Reading an antibody interface with a homeodomain protein

How can an antibody grip a surface on which opposite charges lie close together? The target, a homeodomain phBC6A51-type domain-containing protein from Planctomycetota, presents a largely helical site where lysines and an arginine mingle with acidic residues and a few leucines. A binder has to cover the nonpolar patches while giving any charge it buries a suitable partner.

Target sequence: MSALTKKQLTVIDDLFETGGDESAIRQKHKIPQKLWSKWLADKDFADEIAARMESSKRHSQIILSKYVPFAAAKLVQLCESENQETSRKAVLDILNLQAGRKTQDTLQPELPTLDAQTASKLLAALAEENSPNLS

Starting antibody Fv: VH: QVQLQESGPGLVQPSQSLSITCTVSGFSLTVTQDHWVRQSPGKGLEWLGVIMLDGIALYNAAFISRLSISKDNSKSQVFFKMNSLQTNDTAIYFCVREDPLEESSFYWGQGTLVTVSA VL: DVLMTQTPLSLPVSLGDQASISCRSSQTLLDYQGDDYLEWYLQKPGQSPKLLIYKASNRASGVPDRFSGSGSGTDFTLKISRVEAADLGVYYCFQDLYYPLTFGGGTKLEIK

This is the structural model for those sequences.
Amino acid sequence: MSALTKKQLTVIDDLFETGGDESAIRQKHKIPQKLWSKWLADKDFADEIAARMESSKRHSQIILSKYVPFAAAKLVQLCESENQETSRKAVLDILNLQAGRKTQDTLQPELPTLDAQTASKLLAALAEENSPNLS
Amino acid sequence: QVQLQESGPGLVQPSQSLSITCTVSGFSLTVTQDHWVRQSPGKGLEWLGVIMLDGIALYNAAFISRLSISKDNSKSQVFFKMNSLQTNDTAIYFCVREDPLEESSFYWGQGTLVTVSA
Amino acid sequence: DVLMTQTPLSLPVSLGDQASISCRSSQTLLDYQGDDYLEWYLQKPGQSPKLLIYKASNRASGVPDRFSGSGSGTDFTLKISRVEAADLGVYYCFQDLYYPLTFGGGTKLEIK
Repeated sequence: MSALTKKQLTVIDDLFETGGDESAIRQKHKIPQKLWSKWLADKDFADEIAARMESSKRHSQIILSKYVPFAAAKLVQLCESENQETSRKAVLDILNLQAGRKTQDTLQPELPTLDAQTASKLLAALAEENSPNLS
Repeated sequence: QVQLQESGPGLVQPSQSLSITCTVSGFSLTVTQDHWVRQSPGKGLEWLGVIMLDGIALYNAAFISRLSISKDNSKSQVFFKMNSLQTNDTAIYFCVREDPLEESSFYWGQGTLVTVSA
Repeated sequence: DVLMTQTPLSLPVSLGDQASISCRSSQTLLDYQGDDYLEWYLQKPGQSPKLLIYKASNRASGVPDRFSGSGSGTDFTLKISRVEAADLGVYYCFQDLYYPLTFGGGTKLEIK
């Protein structure tokens, strides 16, 4: 049993389904700005929004984690590109990710581990197309 | 014009599960929520739960341990499942569509009688 | 949970009489904007409930003006000024301010 009214829960439901345009939601549900501000200051209302945000964040992370293996495979494929600029950028992207640049803006999904065959292809591409001193 | 049609089993034996499908037609373009209500001689009208626009379901605490509500928007269907039925679960089960943006816009189905007997 | 207490449980009348039905909620049904989330329904045998009154006092479309709702907060009344045969059935009050949504126990309006 929530301490929130059915109207409050309906508004939160719509906000999260439609992607969070507060002004449009207030107008659609006929909620005056003063009342909206009062709701946002209410602990139970704020907690419900926070719970919905955390659930959405977790779901997004799961989706991204499923995509990471495909993105990594594509990066490796681009390392074999006939376009030298594309190949160079793909190699640098892989090397940056492996160097563990965890201090950048947001936590990233954990990178998939390169298998031995894929690692060998990357090293071979670097040796063939670029000298150790890379121009 | 909104129309709702419940499709259920009619007769169920004790301890079995009940599944009812509500098919909605005559469409609405607005925010909608779908409720389940039952009516029995012993307890009259009881609200069982709702499935919200975003797919979150809220349940009456008396039923939460054995009730599941879900939906398939592509088929305009809402699904009700209740486990561990007993004879006092004999009732008419209604699906009820609400447009929460309109004044008291609850659209009731015809109801389906579910009898639980050995 | 909001408890809805409806009286009387049975209301025998003669056609043409006035009928009055009471509904009391265990919590106020006034919302933040001053509206009462109280509805009245009529259910005839074999039919789904039909809306009569919403927000305590507003008649739904097609409802004759002999039906009127009044009250606010926790005490509500439905009146029928001149009962007709079409008005017989079971009347329910209903609140939709808080989950779980709850109904009164019903009042059967029947001929003496």

All structures and outcomes here are computed, with each effect judged from a predicted interface and none measured. Antibody residues are marked HC (heavy chain) or LC (light chain) and numbered sequentially along each chain; unmarked residues belong to the target. Each round is compared with the baseline, the best design so far.

Round 1. HC Ile56, in CDR-H2, rests against Arg52. What does the aromatic replacement HC I56F do? Result: It is predicted to be tolerated, with no clear gain. The ring also rests against Arg52, while HC Met52 loses contact with Leu9. Either nonpolar side chain seems able to cover the arginine, and the baseline stays.

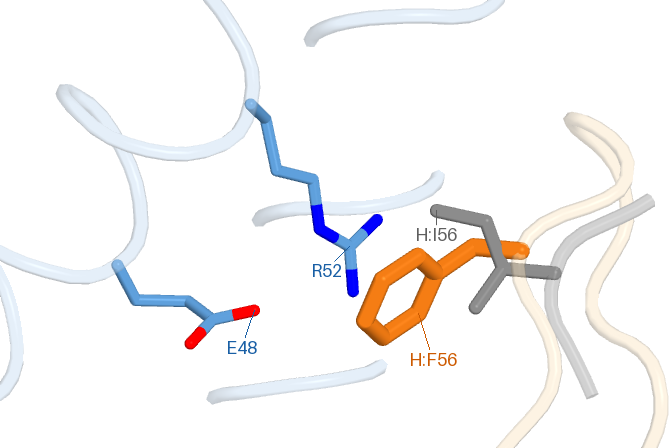
HC I56F is shown near target Glu48 and Arg52, with the old side chain gray, the new one orange and target residues blue. Each close-up shows one of several predicted models, with close polar atoms joined by dashes; the discussion ignores those that don't recur across predictions.

Round 2. HC Met52, in CDR-H2, lies against Leu9 and Asp13, and LC Gln33, in CDR-L1, touches Leu35. How does HC M52N + LC Q33E fare? Result: The pair ranks worse and is dropped. No reliable pose emerges, so the new contacts are unknown. A short, polar asparagine may cover Leu9 poorly, but the added charge on the light chain could also contribute.

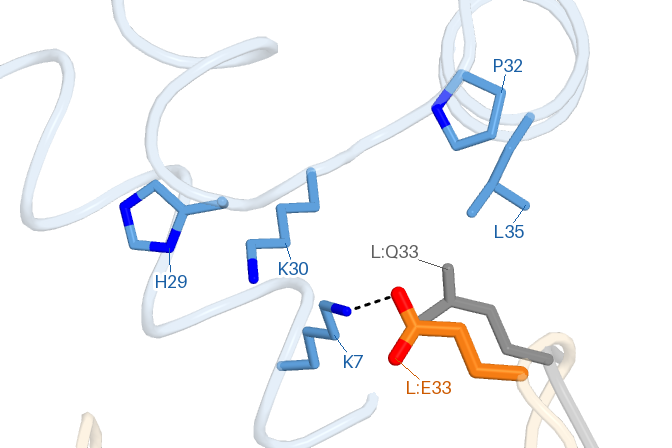
LC Q33E is shown with target Lys7, His29, Lys30, Pro32 and Leu35.

Round 3. HC Leu53, in CDR-H2, touches Glu17 and hydrogen-bonds to Asp13 through its backbone. LC Tyr99, in CDR-L3, lies against Lys6 and Leu9. What follows from HC L53F + LC Y99F? Result: The variant is less likely to bind, by the model, and is set aside. Its placement is uncertain. A rigid ring at HC 53 might crowd the acidic helix face, though this round cannot separate that from the loss of the tyrosine hydroxyl.

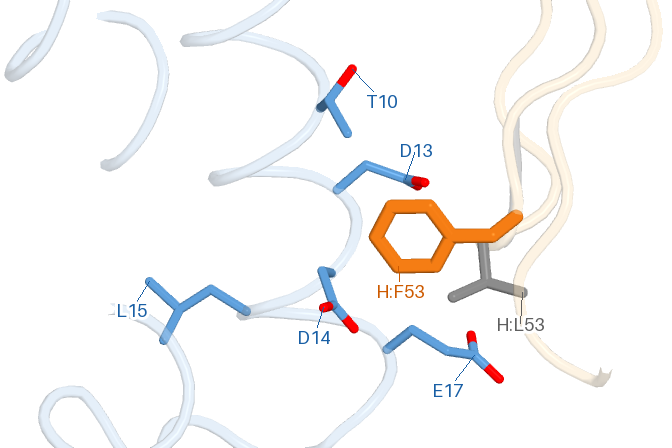
HC L53F, with the variant laid onto the earlier design's pose, is shown near target Thr10, Asp13, Asp14 and Glu17.

Round 4. HC Phe106, in CDR-H3, only grazes Lys6. What happens with the smaller, polar side chain of HC F106T? Result: The calculation disfavors it and gives no dependable pose, so phenylalanine stays. So faint a contact hardly explains the loss. The ring may instead support the loop or the junction between the antibody chains.

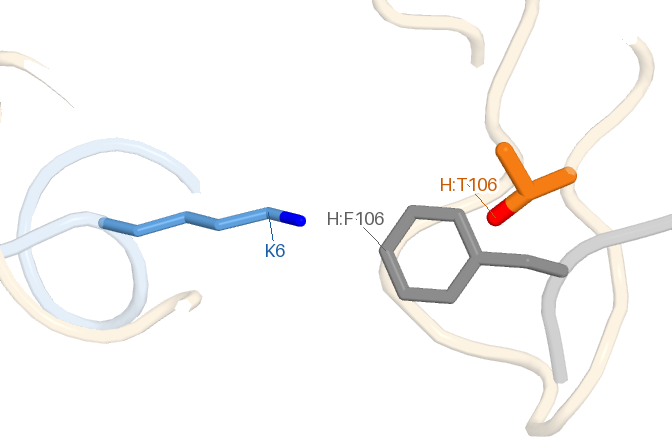
HC F106T is shown beside target Lys6.

Round 5. LC Tyr32, in CDR-L1, touches Leu35, and LC Tyr98, in CDR-L3, covers Leu4 and Thr5. How does LC Y32R + LC Y98R compare? Result: It ranks about level with the baseline, which is kept. LC Arg32 leaves Leu35 and merely brushes Lys38. LC Arg98 gives up Leu4, keeps Thr5 and hydrogen-bonds to the Ala3 backbone, while LC Gln33 gains a bond to Lys7. New polar contacts plausibly offset the lost packing.

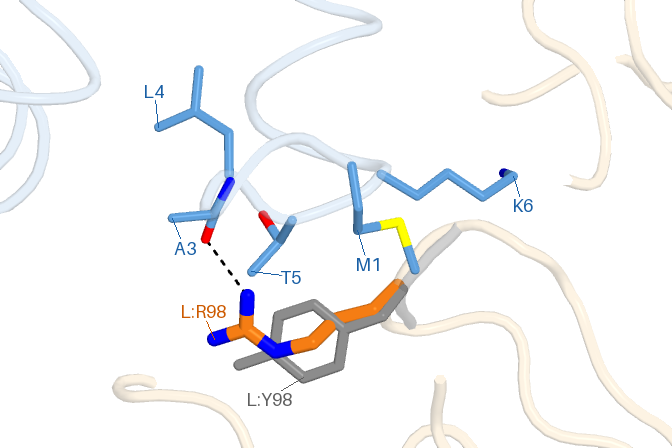
LC Y98R is shown with target Met1, Ala3, Leu4, Thr5 and Lys6.

Round 6. HC Asp54, in CDR-H2, forms a salt bridge with Arg52 and a backbone hydrogen bond to Asp13, but also presses its negative charge close to Asp13 and touches Glu17. HC Met52 contacts Leu9 and Asp13. What comes of HC M52K + HC D54K? Result: The calculation finds little difference, and neither lysine is adopted. HC Lys52 forms a salt bridge with Asp13, HC Lys54 touches Glu17, and the light chain gains polar links to Lys6 and Lys7. However, the Arg52 bridge, the Leu9 contact of HC 52 and the backbone bonds from HC 53 and 54 to Asp13 disappear. Better charge matching appears to be paid for in loop fit.

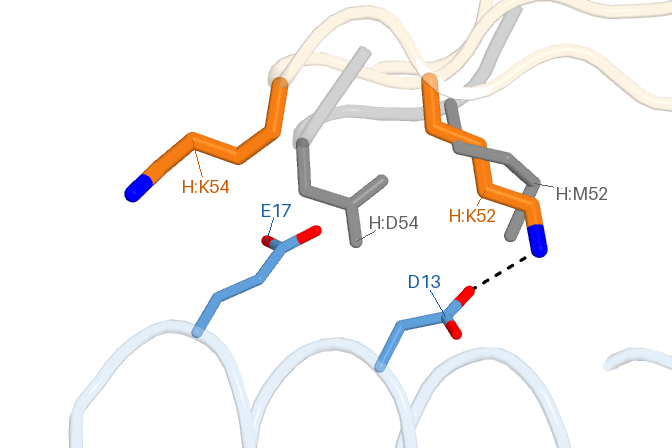
HC M52K + HC D54K is shown with target Asp13 and Glu17, the old binder laid onto the new pose.

Round 7. HC Asp54 sits between attraction to Arg52 and repulsion from Asp13, and LC Tyr99 contacts Lys6 and Leu9. What is the effect of HC D54E + LC Y99F? Result: The pair is favored by the calculation and becomes the baseline. HC Glu54 keeps the salt bridge and the backbone bond, with its charge still near Asp13, and LC Phe99 retains both tyrosine contacts. LC Gln33 gains a bond to Lys7, while LC Asp96 loses its packing against Lys6. These modest shifts leave the gain largely unexplained, and neither replacement can claim it alone.

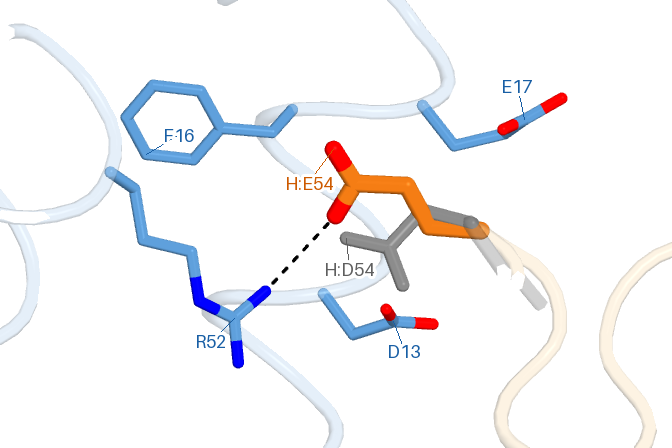
HC D54E is shown among target Asp13, Phe16, Glu17 and Arg52.

Round 8. HC Met52 still lies against Leu9 and Asp13, whereas HC Ala57, in the same loop, makes no lasting target contact. How does HC M52L + HC A57L perform? Result: It is predicted to be severely damaging and is discarded. With no trustworthy pose, the cause is open. Branched leucine may fit poorly where flexible methionine sits, or extra bulk at HC 57 may distort the loop.

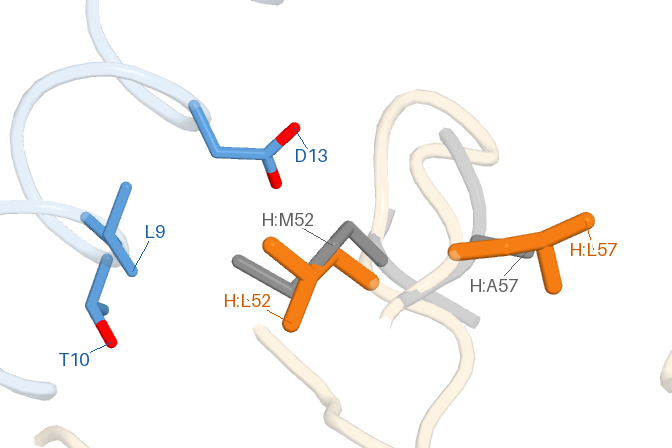
HC M52L + HC A57L is shown near target Leu9, Thr10 and Asp13.

Round 9. LC Leu101, in CDR-L3, makes only marginal contact with Lys6. What does placing an acid there, LC L101D, achieve? Result: The variant ranks far worse, with no reliable placement, and leucine stays. This position commonly lies near the junction of the antibody chains, so the cost of burying a carboxylate may outweigh any attraction to the lysine.

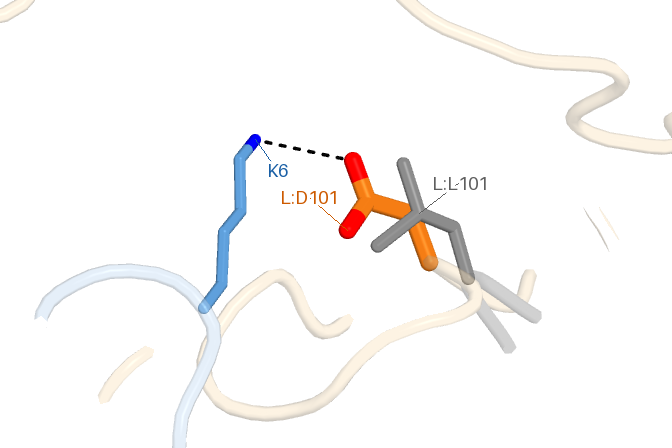
LC L101D is shown beside target Lys6.

Round 10. LC Gln33 now hydrogen-bonds to Lys7 as well as touching Leu35. What happens on shortening it with LC Q33T? Result: The replacement is predicted to be tolerated, and the baseline is unchanged. Threonine makes no persistent target contact, which suggests that the glutamine's interactions contribute little.

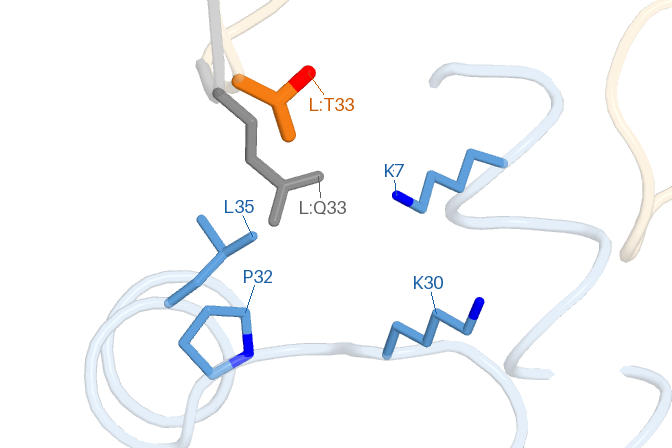
LC Q33T is shown with target Lys7, Lys30, Pro32 and Leu35.

Round 11. HC Met52 contacts Leu9 and Asp13, and LC Tyr37, in CDR-L1, just reaches Lys7. How do the larger side chains of HC M52Y + LC Y37W fare? Result: The design is much less likely to bind, by the model, and is not kept. No convincing pose is found. Crowding at either position is plausible, but the two cannot be told apart.

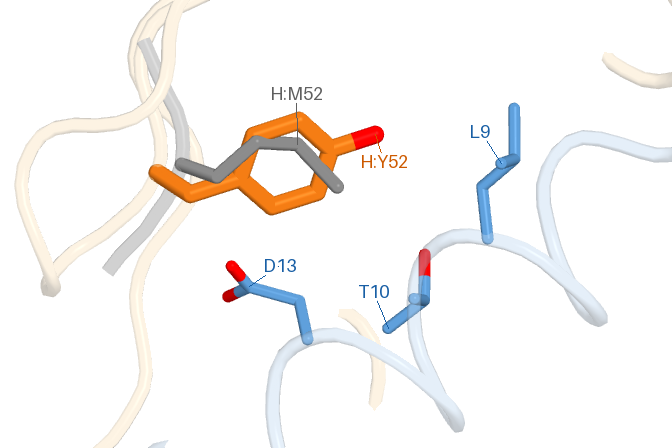
HC M52Y, with the variant laid onto the earlier design's pose, is shown near target Leu9, Thr10 and Asp13.

Round 12. HC Leu58, in CDR-H2, has only a glancing contact with Leu9. What does HC L58Y do? Result: It is predicted to be advantageous and joins the baseline. The tyrosine lies against Met1 and Asp13 and hydrogen-bonds to Asp13 and Arg52, although LC Gln33 loses its bond to Lys7. The ring probably fills unused space and delivers a hydroxyl, which can both donate and accept hydrogen bonds, to a pair of opposite charges.

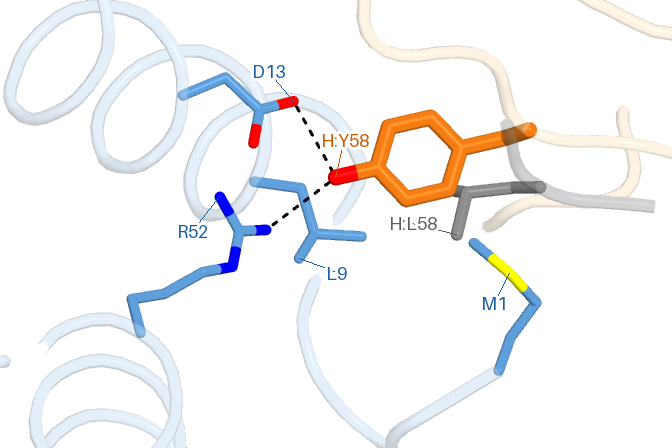
HC L58Y is shown with target Met1, Leu9, Asp13 and Arg52.

Round 13. In the current baseline's model, HC Glu54 lies against Glu17 and Thr18, with its charge near Asp14 and no bridge to Arg52. How does HC E54S compare? Result: It ranks better and is carried forward. Serine hydrogen-bonds to Asp13 through both backbone and side chain and still touches Glu17. HC Gln33 gains packing on Thr10 and HC Glu98 on Lys6, and the LC Gln33 bond to Lys7 returns. A small, neutral donor probably relieves repulsion while letting the loop sit close to the helix, a fit that the lysine pair of round 6 loses.

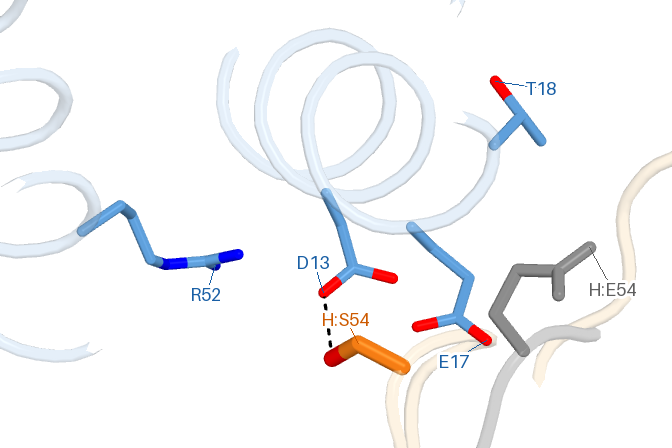
HC E54S is shown with target Asp13, Glu17, Thr18 and Arg52.

Round 14. HC Ile56 rests against Arg52, and LC Phe99 against Lys6 and Leu9. What results from HC I56T + LC F99Y? Result: The combination is disfavored by the calculation, so the baseline holds. Threonine only skims Asp13 and Arg52, whereas tyrosine keeps the phenylalanine's contacts. HC Leu53 loses its backbone bond to Asp13, and the packing just gained on Thr10 and Lys6 vanishes. Reduced cover of Arg52 may loosen the heavy chain, though the restored LC hydroxyl could share responsibility.

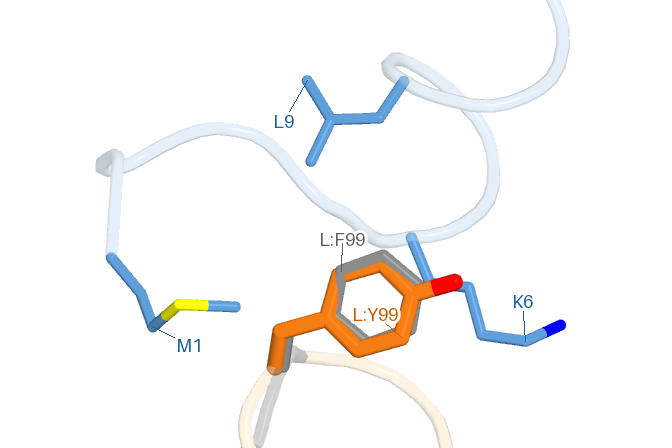
LC F99Y is shown with target Met1, Lys6 and Leu9.

Round 15. LC Gln33 again contacts Lys7 and Leu35. What does the nonpolar replacement LC Q33L bring? Result: The ranking is essentially unchanged, and glutamine is retained. Leucine gives up the hydrogen bond and lies against Pro32 and Leu35. Together with round 10, this suggests a permissive position.

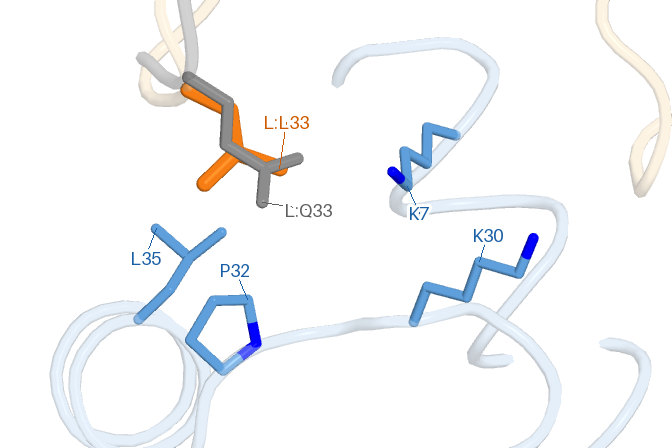
LC Q33L is shown with target Lys7, Lys30, Pro32 and Leu35.

Round 16. HC Leu53 touches Asp14 and Glu17, and LC Leu97, in CDR-L3, touches Thr5. Their backbones hydrogen-bond to Asp13 and Lys6, respectively. How does HC L53I + LC L97S fare? Result: The model makes it less likely to bind, and it is not adopted. Both backbone bonds survive, but isoleucine touches only Asp13 and serine leaves Thr5. HC Met52 gains contact with Thr10, while LC Asp96 loses its salt bridge to Lys6 and LC Tyr98 loses Leu4. The leucine side chains may help seat their loops, although their separate contributions are unknown.

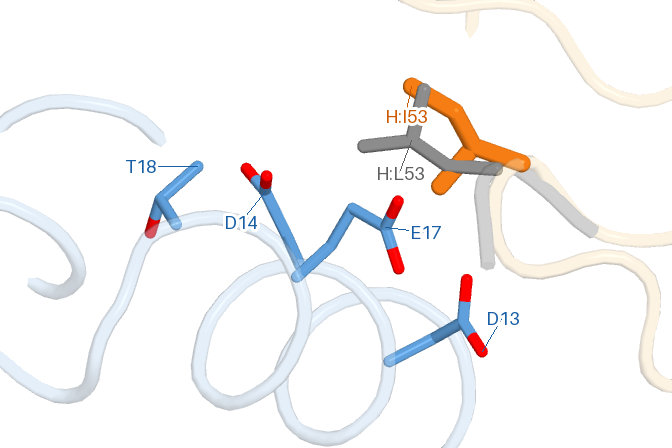
HC L53I is shown with target Asp13, Asp14, Glu17 and Thr18.

The best design overall is that of round 13, which differs from the start by HC D54S + HC L58Y + LC Y99F. It ranks far better than the starting antibody, and its predicted interface is of moderate confidence.

Final sequence: VH: QVQLQESGPGLVQPSQSLSITCTVSGFSLTVTQDHWVRQSPGKGLEWLGVIMLSGIAYYNAAFISRLSISKDNSKSQVFFKMNSLQTNDTAIYFCVREDPLEESSFYWGQGTLVTVSA VL: DVLMTQTPLSLPVSLGDQASISCRSSQTLLDYQGDDYLEWYLQKPGQSPKLLIYKASNRASGVPDRFSGSGSGTDFTLKISRVEAADLGVYYCFQDLYFPLTFGGGTKLEIK

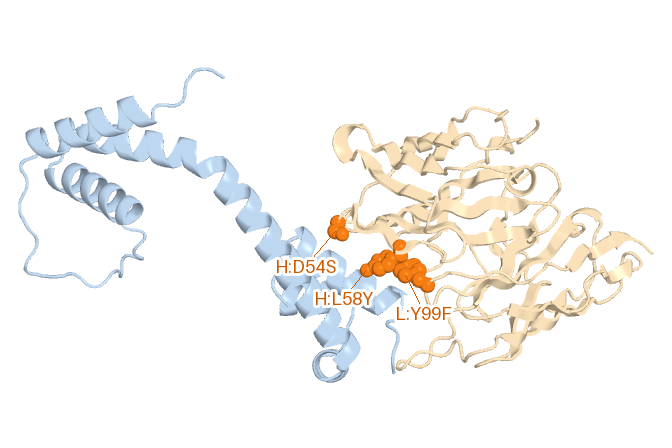
The whole final complex is shown with the target pale blue, the antibody pale orange and the side chains that differ from the start as orange spheres.

What does this target want from a binder? Around Asp13 and Arg52, the predictions favor neutral hydrogen-bonding groups, with the clearest evidence for a small serine at HC 54 and a tyrosine at HC 58. In the final model, that tyrosine bonds to Arg52 and touches Leu9. Nonpolar side chains complete this patch: methionine at HC 52, leucine at HC 53 and isoleucine or phenylalanine at HC 56.

At Lys6, the favored design places the acids HC Glu98 and LC Asp96 in salt bridges and adds a backbone bond from LC Leu97 and the ring of LC Phe99, whose benefit over tyrosine is never isolated. HC Gln33 and HC Pro100 meet Thr10, and HC Leu101 meets Lys28 and His29, although these positions go untested. LC 33 accepts glutamine, threonine or leucine about equally.

The predictions argue against an acid at LC 101 or threonine at HC 106, even though the original residues hardly contact the target. They also advise caution in changing HC Met52 or HC Leu53, where the evidence comes only from paired replacements, and they give no net reward for paired lysines facing the acidic patch.